The target is a DUF4183 domain-containing protein from Bacillales, and the binder is a nanobody, a single antibody domain of 115 residues. Every structure and every binding outcome in these notes is computed by a model, not measured at the bench.

The target sequence is: MVCPDRTPISIRPVVKRYFFQVPEDIHLTGEELVLHPHQFADDTGETAVKFMDFGQEGYFNLYVNGVLQEGKLYQASADALKIAATGQSIIKGTPIILESVGFHVAREK

The starting nanobody, our first reference, is: QVQLQESGGGLVQPGGSLRLSCAASGSISGFKSLGWYRQPPGKQREWVATITNGGDIYYADSVKGRFAISRDNAKNTVYLQMNDLKPEDTAVYYCNARDGITQSWGQGTQVTVSS

Structure prediction before any mutation:
Amino acid sequence: MVCPDRTPISIRPVVKRYFFQVPEDIHLTGEELVLHPHQFADDTGETAVKFMDFGQEGYFNLYVNGVLQEGKLYQASADALKIAATGQSIIKGTPIILESVGFHVAREK
Amino acid sequence: QVQLQESGGGLVQPGGSLRLSCAASGSISGFKSLGWYRQPPGKQREWVATITNGGDIYYADSVKGRFAISRDNAKNTVYLQMNDLKPEDTAVYYCNARDGITQSWGQGTQVTVSS
């Protein structure tokens, strides 16, 4: 006989953040902006190697100058962040922050 | 803030080689990473290569196997050896030094690959 498992579980967010300062004014009027992990610093201040990609079990948030961007304006994966060209401008020194959010499920003893 | 100056750019035939140098006005040993970027005509600046303070080296897919980044801390200089150059490698090449979010950039050096 197999009983349902009623062991308590906890769900903890796993959040990774990547930081980039725009080095020159960017005018997104034609092609998309493509940024790679090695252009970013992680939360420890080290150079990022890959963006943590939780796939369908997580999501990415993009902040430009502290403002959360609409999800259809960007795409991110382990190897690239792509920001759509919609006619916007990003001025030199603007922080771009990519946040990867996933979840860890643990069974409590 | 460190000043960075690139040199070694020029005109080269396809299949040729160039070595870029980036001289720093001060110590490079304390930066978290050093790197090279390039800006092709009419395009945004793109990442090429990074060498971290720990000695790890990373390349963009388009240059893997053809380009080699290195550094000489005693000379405060970063290098980019570029072999088997292609017309697509035509760009202004920039040196970069990073300490966390803070970056220093050189003025750039032109590389033109044309027959």
């Amino acid at each position: 006989m197999v009983c349902p498992d009623r062991t308590p579980i906890s769900i903890r967010p796993v959040v990774k953040r990547y930081f980039f300062q725009v080095p020159e004014d960017i005018h997104l009027t034609g092609e998309e902006l493509v940024l790679h992990p090695h252009q970013f610093a992680d939360d420890t201040g080290e150079t990022a190697v890959k963006f943590m990609d939780f796939g369908q079990e997580g999501y990415f948030n993009l902040y430009v100058n502290g403002v959360l961007q609409e999800g259809k304006l960007y795409q991110a994966s382990a190897d690239a962040l792509k920001i759509a060209a919609t006619g916007q401008s990003i001025i030199k020194g603007t922080p771009i922050i990519l946040e990867s959010v996933g979840f860890h499920v643990a069974r409590e003893k | 803030q460190v000043q960075l100056q690139e040199s070694g750019g020029g005109l080269v035939q396809p299949g040729g080689s160039l070595r870029l140098s980036c001289a720093a006005s001060g110590s490079i040993s304390g930066f978290k990473s050093l790197g090279w970027y390039r800006q092709p005509p009419g395009k945004q600046r793109e990442w090429v290569a990074t060498i971290t303070n720990g000695g790890d080296i990373y390349y963009a897919d388009s240059v893997k196997g053809r380009f080699a980044i290195s550094r000489d801390n005693a000379k405060n200089t970063v290098y980019l050896q570029m072999n088997d150059l292609k017309p697509e490698d035509t760009a202004v090449y920039y040196c970069n030094a990073r300490d966390g979010i803070t970056q220093s950039w050189g003025q750039g050096t032109q590389v033109t690959v044309s027959s």

Residues are numbered sequentially along each chain, not by an antibody scheme. The site on the target combines three kinds of surface. Strand residues Phe19, Phe20 and Gln21 offer a partly aromatic face. His38 and Gln39 sit in a short helical stretch. The loop from Phe40 to Val49 carries the acidic residues Asp42, Asp43 and Glu46 alongside the small Ala41 and Gly45.

In the starting model, binder Lys32 in CDR1 forms a salt bridge with target Glu46, and binder Arg45 in the framework forms one with target Glu24. Binder Trp47, also framework, lies against target His36, His38 and Gln39. CDR3 covers the strand and the start of the loop. For each candidate, pause once the mutations are named and predict the result from the chemistry.

The first candidate carries Arg98Thr and Gln103Leu, both in CDR3. In the reference, binder Arg98 hydrogen-bonds to the backbone of target Gln39 and rests against Gln39 and Phe40, while binder Gln103 hydrogen-bonds to the backbone of target Gln21. The complex formed by the target and the binder bearing Arg98Thr and Gln103Leu is likely much looser than with the reference, which therefore stays. The model gives no reliable placement for the new side chains. A plausible reason is lost polarity: threonine is shorter and uncharged, and leucine cannot hydrogen-bond through its side chain. The two effects cannot be separated.

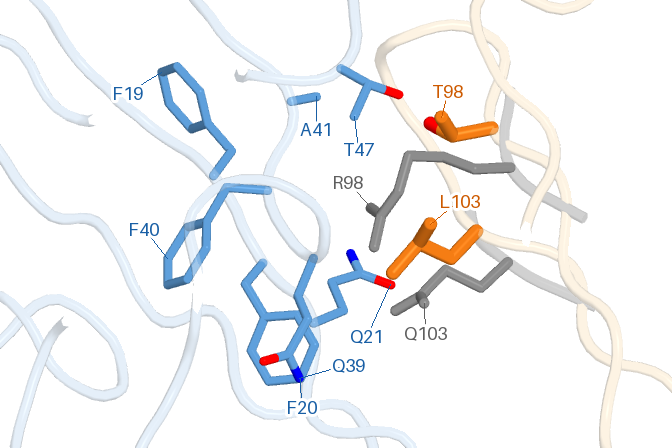
Close-up of Arg98Thr and Gln103Leu, with the old side chains in gray, the new ones in orange and target residues including Phe19, Gln21, Gln39 and Phe40 in blue. In every panel, a dashed line is a polar contact in that particular model; only those that persist from model to model count as bonds in the text.

The next candidate carries Tyr58Glu in CDR2 and Ile101Tyr in CDR3. Binder Tyr58 lies against target His38 and Val49, and binder Ile101 against target Phe19 and Gln21. Predicted outcome of Tyr58Glu with Ile101Tyr: the pair stabilizes the complex with the target, and both mutations enter the reference. Binder Glu58 keeps only the His38 contact. Binder Tyr101 stays on Phe19, adds Ala41 and Gly45, and hydrogen-bonds to the backbone of target Asp42, Asp43 and Gly45. Tyrosine, being both aromatic and polar, probably suits this mixed surface better than isoleucine, though the pair was not split.

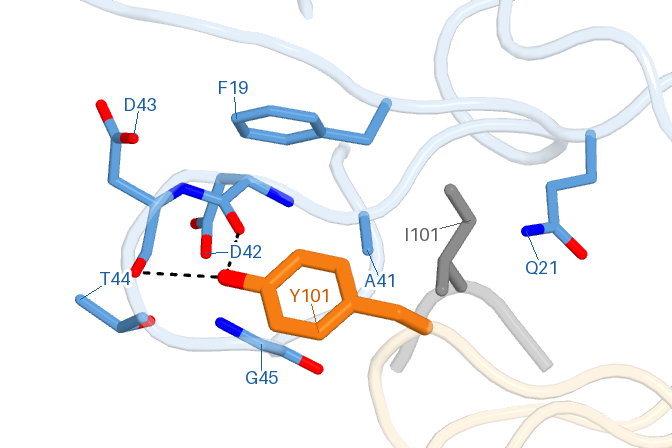
Close-up of Ile101Tyr, with target residues Phe19, Gln21, Ala41, Asp42, Asp43, Thr44 and Gly45.

Now Asn53Ile in CDR2 is combined with Arg98Tyr in CDR3. Binder Asn53 only grazes target Glu46; binder Arg98 hydrogen-bonds to the backbone of target Gln39 and touches Phe40. The predicted verdict on Asn53Ile with Arg98Tyr is strongly reduced binding, so the reference is unchanged. The modelled pose is too uncertain to read new contacts from. Replacing the positive arginine with neutral tyrosine may contribute, but isoleucine at 53 changes too, and the blame stays shared.

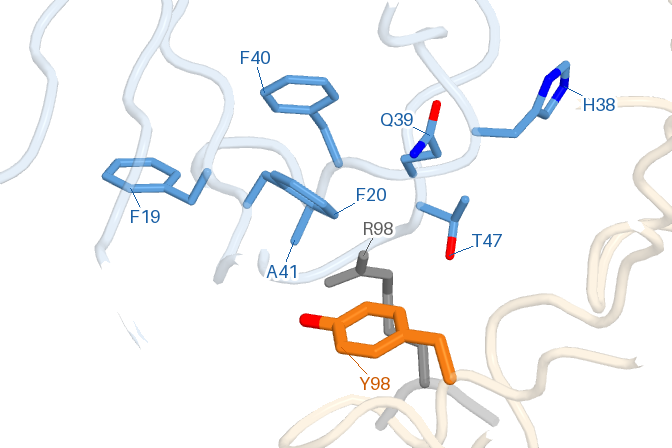
Close-up of Arg98Tyr, with target residues including His38, Gln39, Phe40, Ala41 and Thr47.

The next candidate has a single mutation, Gln103Trp. Binder Gln103, in CDR3, hydrogen-bonds to the backbone of target Gln21. When Gln103Trp is introduced, the complex with the target is predicted to be far tighter, and tryptophan joins the reference. Binder Trp103 gives up that hydrogen bond and lies across target Phe19, Phe20 and Gln21. The likely reason is its large aromatic surface, well matched to two phenylalanines. Neighbors shift as well: the backbone of binder Lys32 now hydrogen-bonds to target Thr47, and the side chain of binder Arg98 switches from the backbone of Gln39 to that of Gly45. Binder Ser33 loses its hydrogen bond to Thr47.

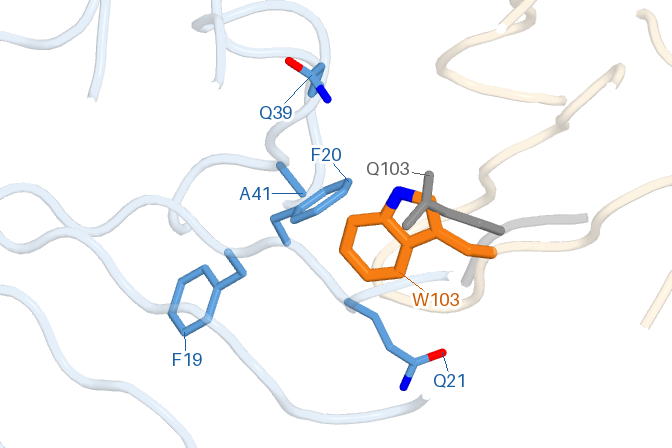
Close-up of Gln103Trp, with target residues Phe19, Phe20, Gln21, Gln39 and Ala41.

Gly100Tyr also stands alone. Binder Gly100, in CDR3, makes only marginal contact with target Ala41 and Gly45. The complex formed by the target and the binder bearing Gly100Tyr is likely about as tight as with the reference, and glycine is kept. Binder Tyr100 does rest against target Gly45, so the added contact has no predicted benefit. The contacts alone do not say why.

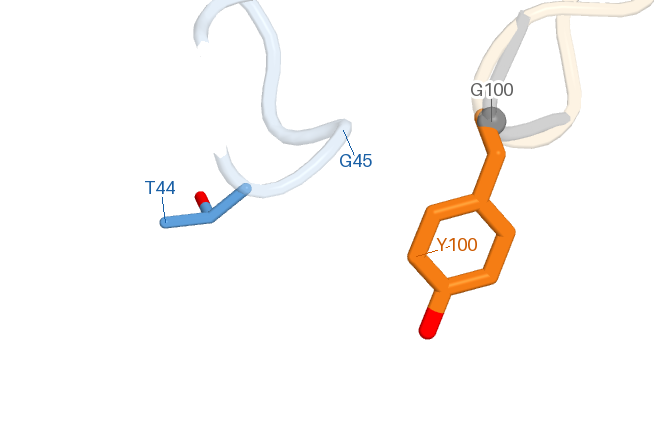
Close-up of Gly100Tyr, with target residues Thr44 and Gly45.

Four mutations arrive together next: Lys32His in CDR1, Thr50Gly in CDR2, and Arg98Gln and Trp103Leu in CDR3. In the reference, binder Lys32 holds target Glu46 by salt bridge and Thr47 through its backbone; binder Thr50 touches target His38; binder Arg98 contacts target Ala41 and hydrogen-bonds to Thr47 and the backbone of Gly45; binder Trp103 covers Phe19, Phe20 and Gln21. Predicted outcome of the four together: they strongly destabilize the complex with the target, and none is kept. Binder His32 still touches Glu46 but has no salt bridge, binder Gln98 retains only the Thr47 hydrogen bond, and binder Leu103 merely brushes Gln21. The combination sheds charge and aromatic surface at once, which may explain the size of the loss, but no single change can be blamed.

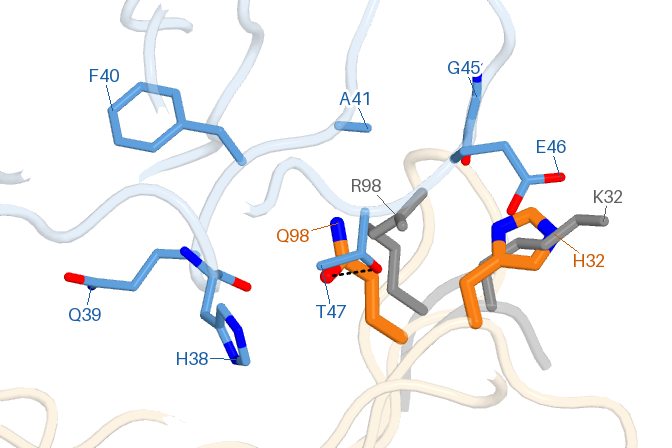
Close-up of Arg98Gln and Lys32His, with target residues including His38, Gln39, Ala41, Gly45, Glu46 and Thr47.

Thr52His is tested by itself. Binder Thr52, in CDR2, lies against target Thr47. The predicted verdict on Thr52His is reduced binding, and threonine remains in the reference. Binder His52 still lies against Thr47, while nearby binder Thr50 loses its contact with target His38. Histidine's greater bulk may disturb that neighbor, at least in this background.

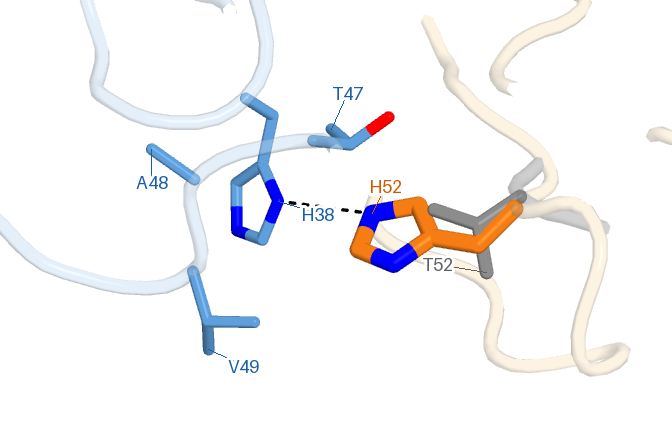
Close-up of Thr52His, with target residues His38, Thr47, Ala48 and Val49.

The same histidine returns in company: Ser33Ala in CDR1 with Thr52His, Asn53Ser and Glu58Tyr in CDR2. Binder Ser33 has slight contact with target His38 and Thr47, binder Thr52 lies against Thr47, binder Asn53 grazes Glu46, and binder Glu58 touches His38. When these four are introduced, the complex with the target is predicted to be tighter, and all four enter the reference. Position 58 is thus tyrosine again, as at the start. Binder His52 now hydrogen-bonds to target His38 and touches Thr47 and Val49; binder Ser53 hydrogen-bonds to Glu46; binder Tyr58 reaches both His38 and Val49. Since Thr52His alone was predicted to weaken the complex, its value seems to depend on its neighbors, though which of them matters is not isolated.

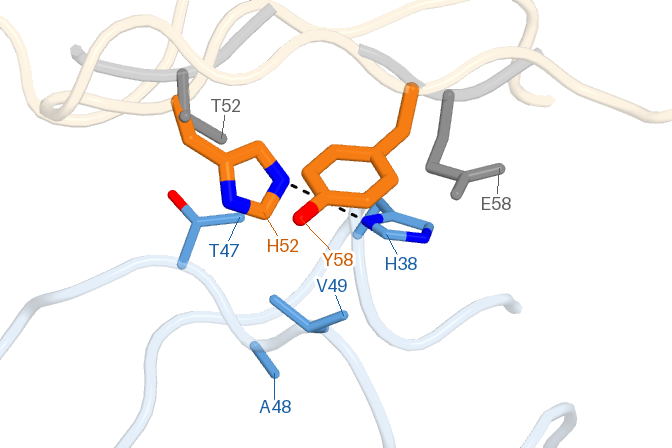
Close-up of Thr52His and Glu58Tyr, with target residues His38, Thr47, Ala48 and Val49.

The next candidate pairs Lys32Ile in CDR1 with Ser53Gly in CDR2. Both old residues address target Glu46: binder Lys32 by salt bridge, binder Ser53 by hydrogen bond. Lys32 also holds Thr47 through its backbone. The complex formed by the target and the binder bearing Lys32Ile and Ser53Gly is likely much looser than with the reference, which stands. The new side chains cannot be placed reliably. Isoleucine has no charge and glycine no side chain to offer an acid, a likely but unseparated cause.

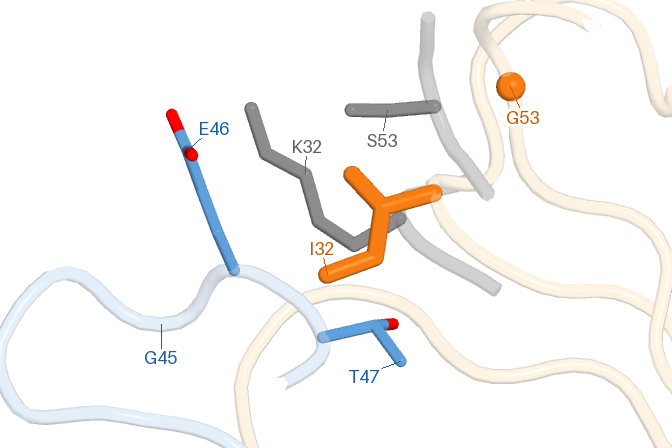
Close-up of Lys32Ile and Ser53Gly, with target residues Gly45, Glu46 and Thr47.

Ala33Glu in CDR1 now joins Tyr101His in CDR3. Binder Ala33 scarcely meets target Thr47, whereas binder Tyr101 contacts Phe19, Ala41 and Gly45 and hydrogen-bonds to the backbone of Asp42, Asp43 and Gly45. Predicted outcome of Ala33Glu with Tyr101His: the pair strongly destabilizes the complex with the target, and neither is kept. Binder Glu33 has only slight contact with His38 and Thr47. Binder His101 keeps Phe19 but loses every loop contact. That loss is a reasonable suspect, with glutamate's new charge as another.

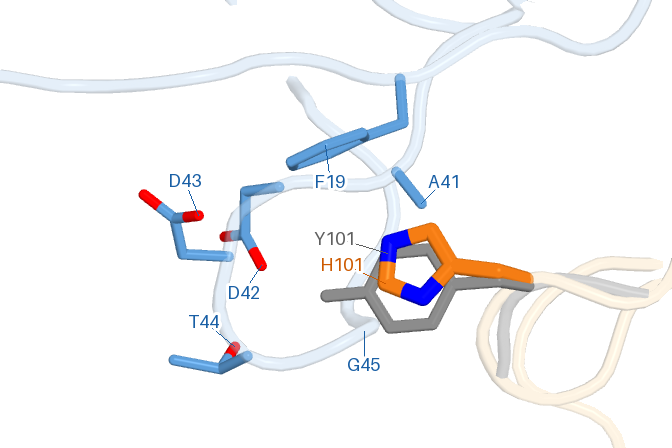
Close-up of Tyr101His, with target residues Phe19, Ala41, Asp42, Asp43, Thr44 and Gly45.

Another fourfold candidate carries Lys32Arg, His52Thr, Arg98Met and Tyr101Pro. These positions together supply the salt bridge to target Glu46, contacts with His38, Thr47 and Val49, hydrogen bonds to Thr47 and Gly45, and the tyrosine's grip on Phe19 and the acidic loop. The predicted verdict on the four is strongly reduced binding, and the reference is retained. No dependable pose is available. Lys32Arg preserves positive charge, so the loss may lie more with the other three, where polar groups disappear or shrink, but this remains a guess.

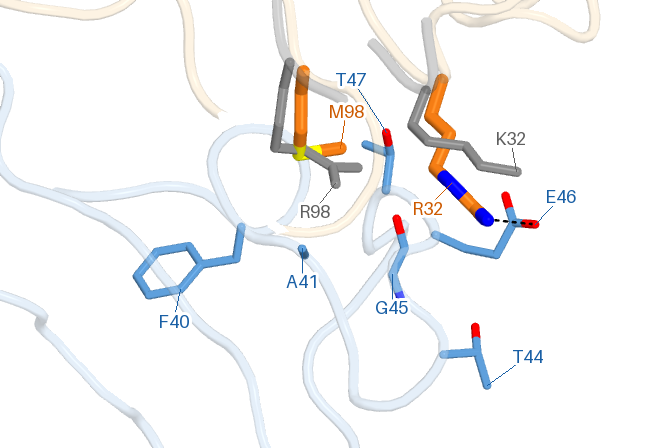
Close-up of Arg98Met and Lys32Arg, with target residues including Phe40, Ala41, Gly45, Glu46 and Thr47.

Arg98Glu isolates one CDR3 position. Binder Arg98 contacts target Ala41 and hydrogen-bonds to Thr47 and the backbone of Gly45. When Arg98Glu is introduced, the complex with the target is predicted to be far weaker, and arginine stays. The variant's own contacts cannot be modelled with assurance. The charge reversal, close to acidic target residues such as Glu46, is the likely reason.

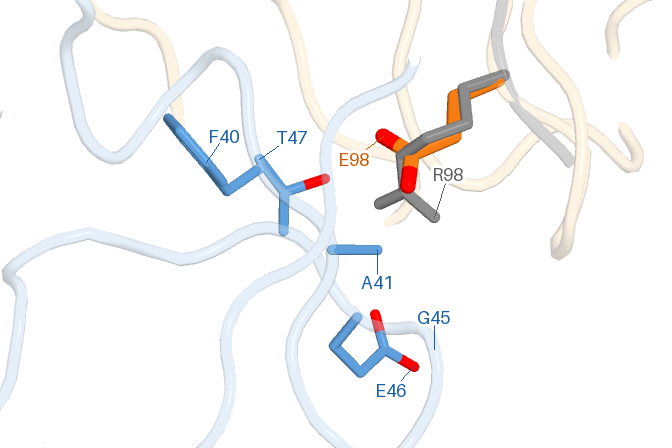
Arg98Glu laid onto the earlier design's pose, with target residues Phe40, Ala41, Gly45, Glu46 and Thr47.

Next come Lys32Phe, Thr50Ala, Tyr58Phe and Gly100Leu. Binder Lys32 pairs with target Glu46 and, through its backbone, with Thr47; binder Tyr58 lies against His38 and Val49; binder Thr50 and Gly100 contribute little contact. The complex formed by the target and the binder bearing these four is likely much looser than with the reference, and none is adopted. Again the pose is unreliable. Phenylalanine at 32 cannot form a salt bridge, which may matter, but the candidate does not isolate it.

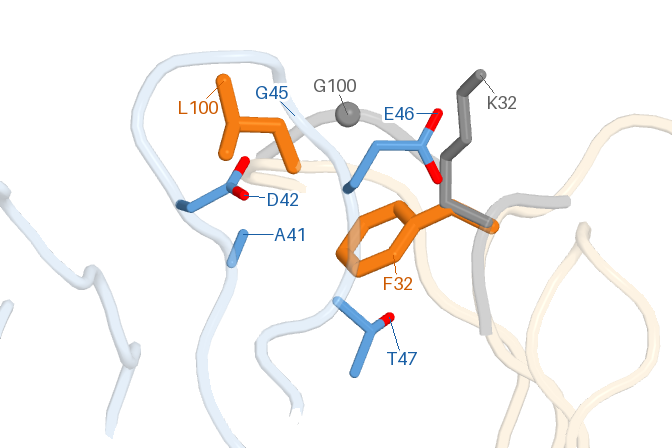
Close-up of Lys32Phe and Gly100Leu, with target residues Ala41, Asp42, Gly45, Glu46 and Thr47.

His52Leu is a single CDR2 mutation. Binder His52 hydrogen-bonds to target His38 and touches Thr47 and Val49. Predicted outcome of His52Leu: it destabilizes the complex with the target, and histidine is kept. Binder Leu52 touches only Thr47, and the hydrogen bonds of binder Ser53 to Glu46 and of the Lys32 backbone to Thr47 vanish too. A nonpolar side chain cannot replace histidine's hydrogen bond, a likely part of the loss.

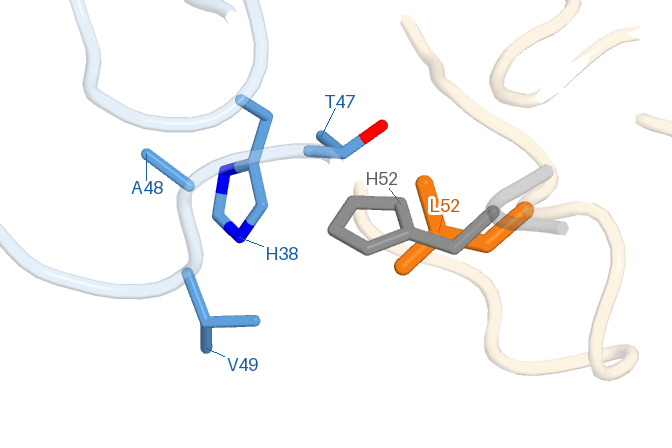
Close-up of His52Leu, with target residues His38, Thr47, Ala48 and Val49.

Tyr58Ser in CDR2 comes with Tyr101Phe in CDR3. Binder Tyr58 lies against target His38 and Val49; binder Tyr101 combines contacts to Phe19, Ala41 and Gly45 with hydrogen bonds to the loop backbone. The predicted verdict on Tyr58Ser with Tyr101Phe is strongly reduced binding, so both tyrosines remain. Binder Ser58 hydrogen-bonds to His38 but no longer reaches Val49. Binder Phe101 keeps all three side-chain contacts yet loses the hydrogen bonds, as expected without a hydroxyl. How the damage divides between the two is unknown.

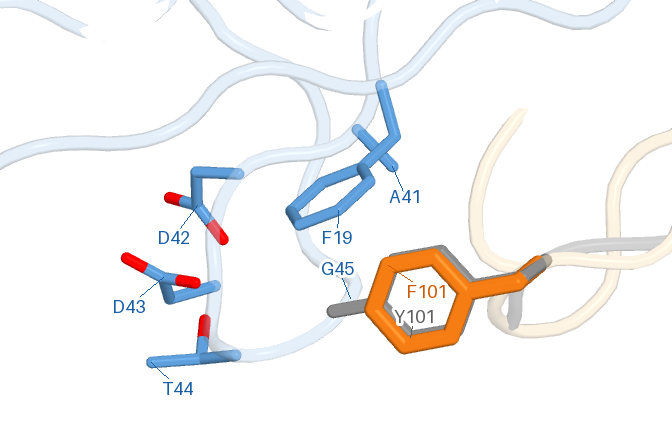
Close-up of Tyr101Phe, with target residues Phe19, Ala41, Asp42, Asp43, Thr44 and Gly45.

Arg98Leu returns to position 98 alone, where binder Arg98 contacts target Ala41 and hydrogen-bonds to Thr47 and the backbone of Gly45. When Arg98Leu is introduced, the complex with the target is predicted to be far weaker, and the reference holds. Binder Leu98 touches Ala41 and Glu46 but makes no hydrogen bonds. Leucine fills space without arginine's charge or polarity, which probably explains much of the loss.

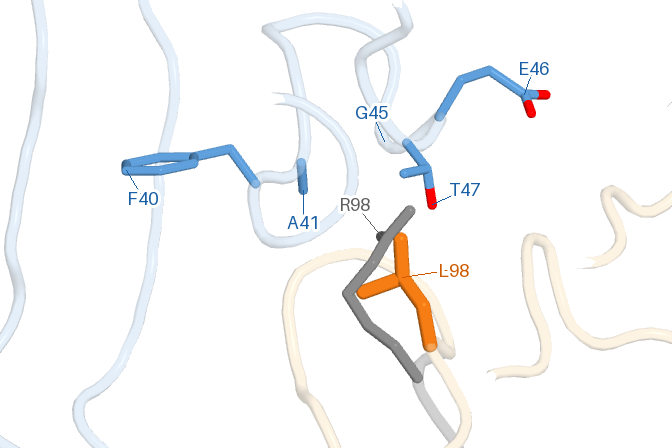
Close-up of Arg98Leu, with target residues Phe40, Ala41, Gly45, Glu46 and Thr47.

Ala33Tyr is again a single change, in CDR1, where binder Ala33 scarcely meets target Thr47. The complex formed by the target and the binder bearing Ala33Tyr is likely much looser than with the reference, and alanine stays. Yet binder Tyr33 gains contacts with Gly45, Glu46 and Thr47, including hydrogen bonds to Glu46 and to the backbone of Glu46 and Thr47. Binder Lys32 loses its backbone hydrogen bond to Thr47, and binder His52 loses Val49. Bulk may displace these neighbors, but the contacts do not account for so large a loss.

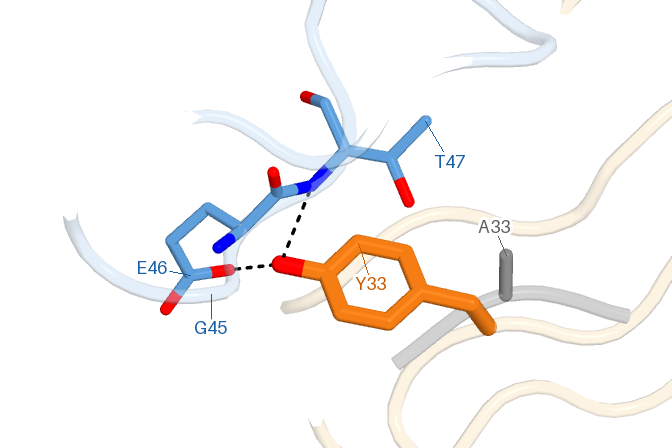
Close-up of Ala33Tyr, with target residues Gly45, Glu46 and Thr47.

The best design overall is therefore the reference set by the candidate with Ser33Ala, Thr52His, Asn53Ser and Glu58Tyr, on top of Ile101Tyr and Gln103Trp. It is predicted to bind far more tightly than the starting nanobody.

Its sequence is: QVQLQESGGGLVQPGGSLRLSCAASGSISGFKALGWYRQPPGKQREWVATIHSGGDIYYADSVKGRFAISRDNAKNTVYLQMNDLKPEDTAVYYCNARDGYTWSWGQGTQVTVSS

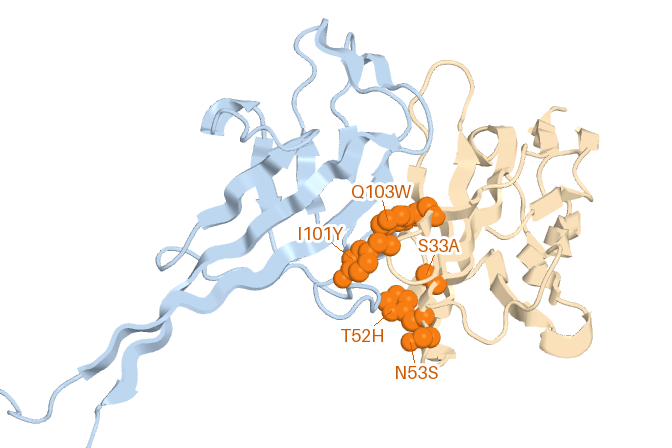
The whole final complex, with the target in pale blue, the binder in pale orange and the side chains that differ from the start as orange spheres.

What does this target want from a binder? The predictions favor a large aromatic at binder position 103, against target Phe19 and Phe20; tryptophan there is the clearest single gain. They favor arginine at 98, beside Ala41, Gly45 and Thr47: glutamate and leucine each fail alone, and every other replacement sits in a losing combination. At 101, tyrosine is favored for joining aromatic contact to hydrogen bonding along the acidic loop, though its rivals were all tested with other changes.

Lysine at 32 suits target Glu46, but no mutation there was isolated, so its importance is inferred. At 52, histidine is favored only in the right surroundings, with serine at 53 and tyrosine at 58 as its partners in the final design. Position 33 is best kept small, since tyrosine alone is predicted to be costly. Position 100 gains nothing from tyrosine.

The predictions advise against negative charge or plain hydrophobic replacement at 98, and against judging a mutation by its number of new contacts. A new side chain must also leave its neighbors' good contacts intact.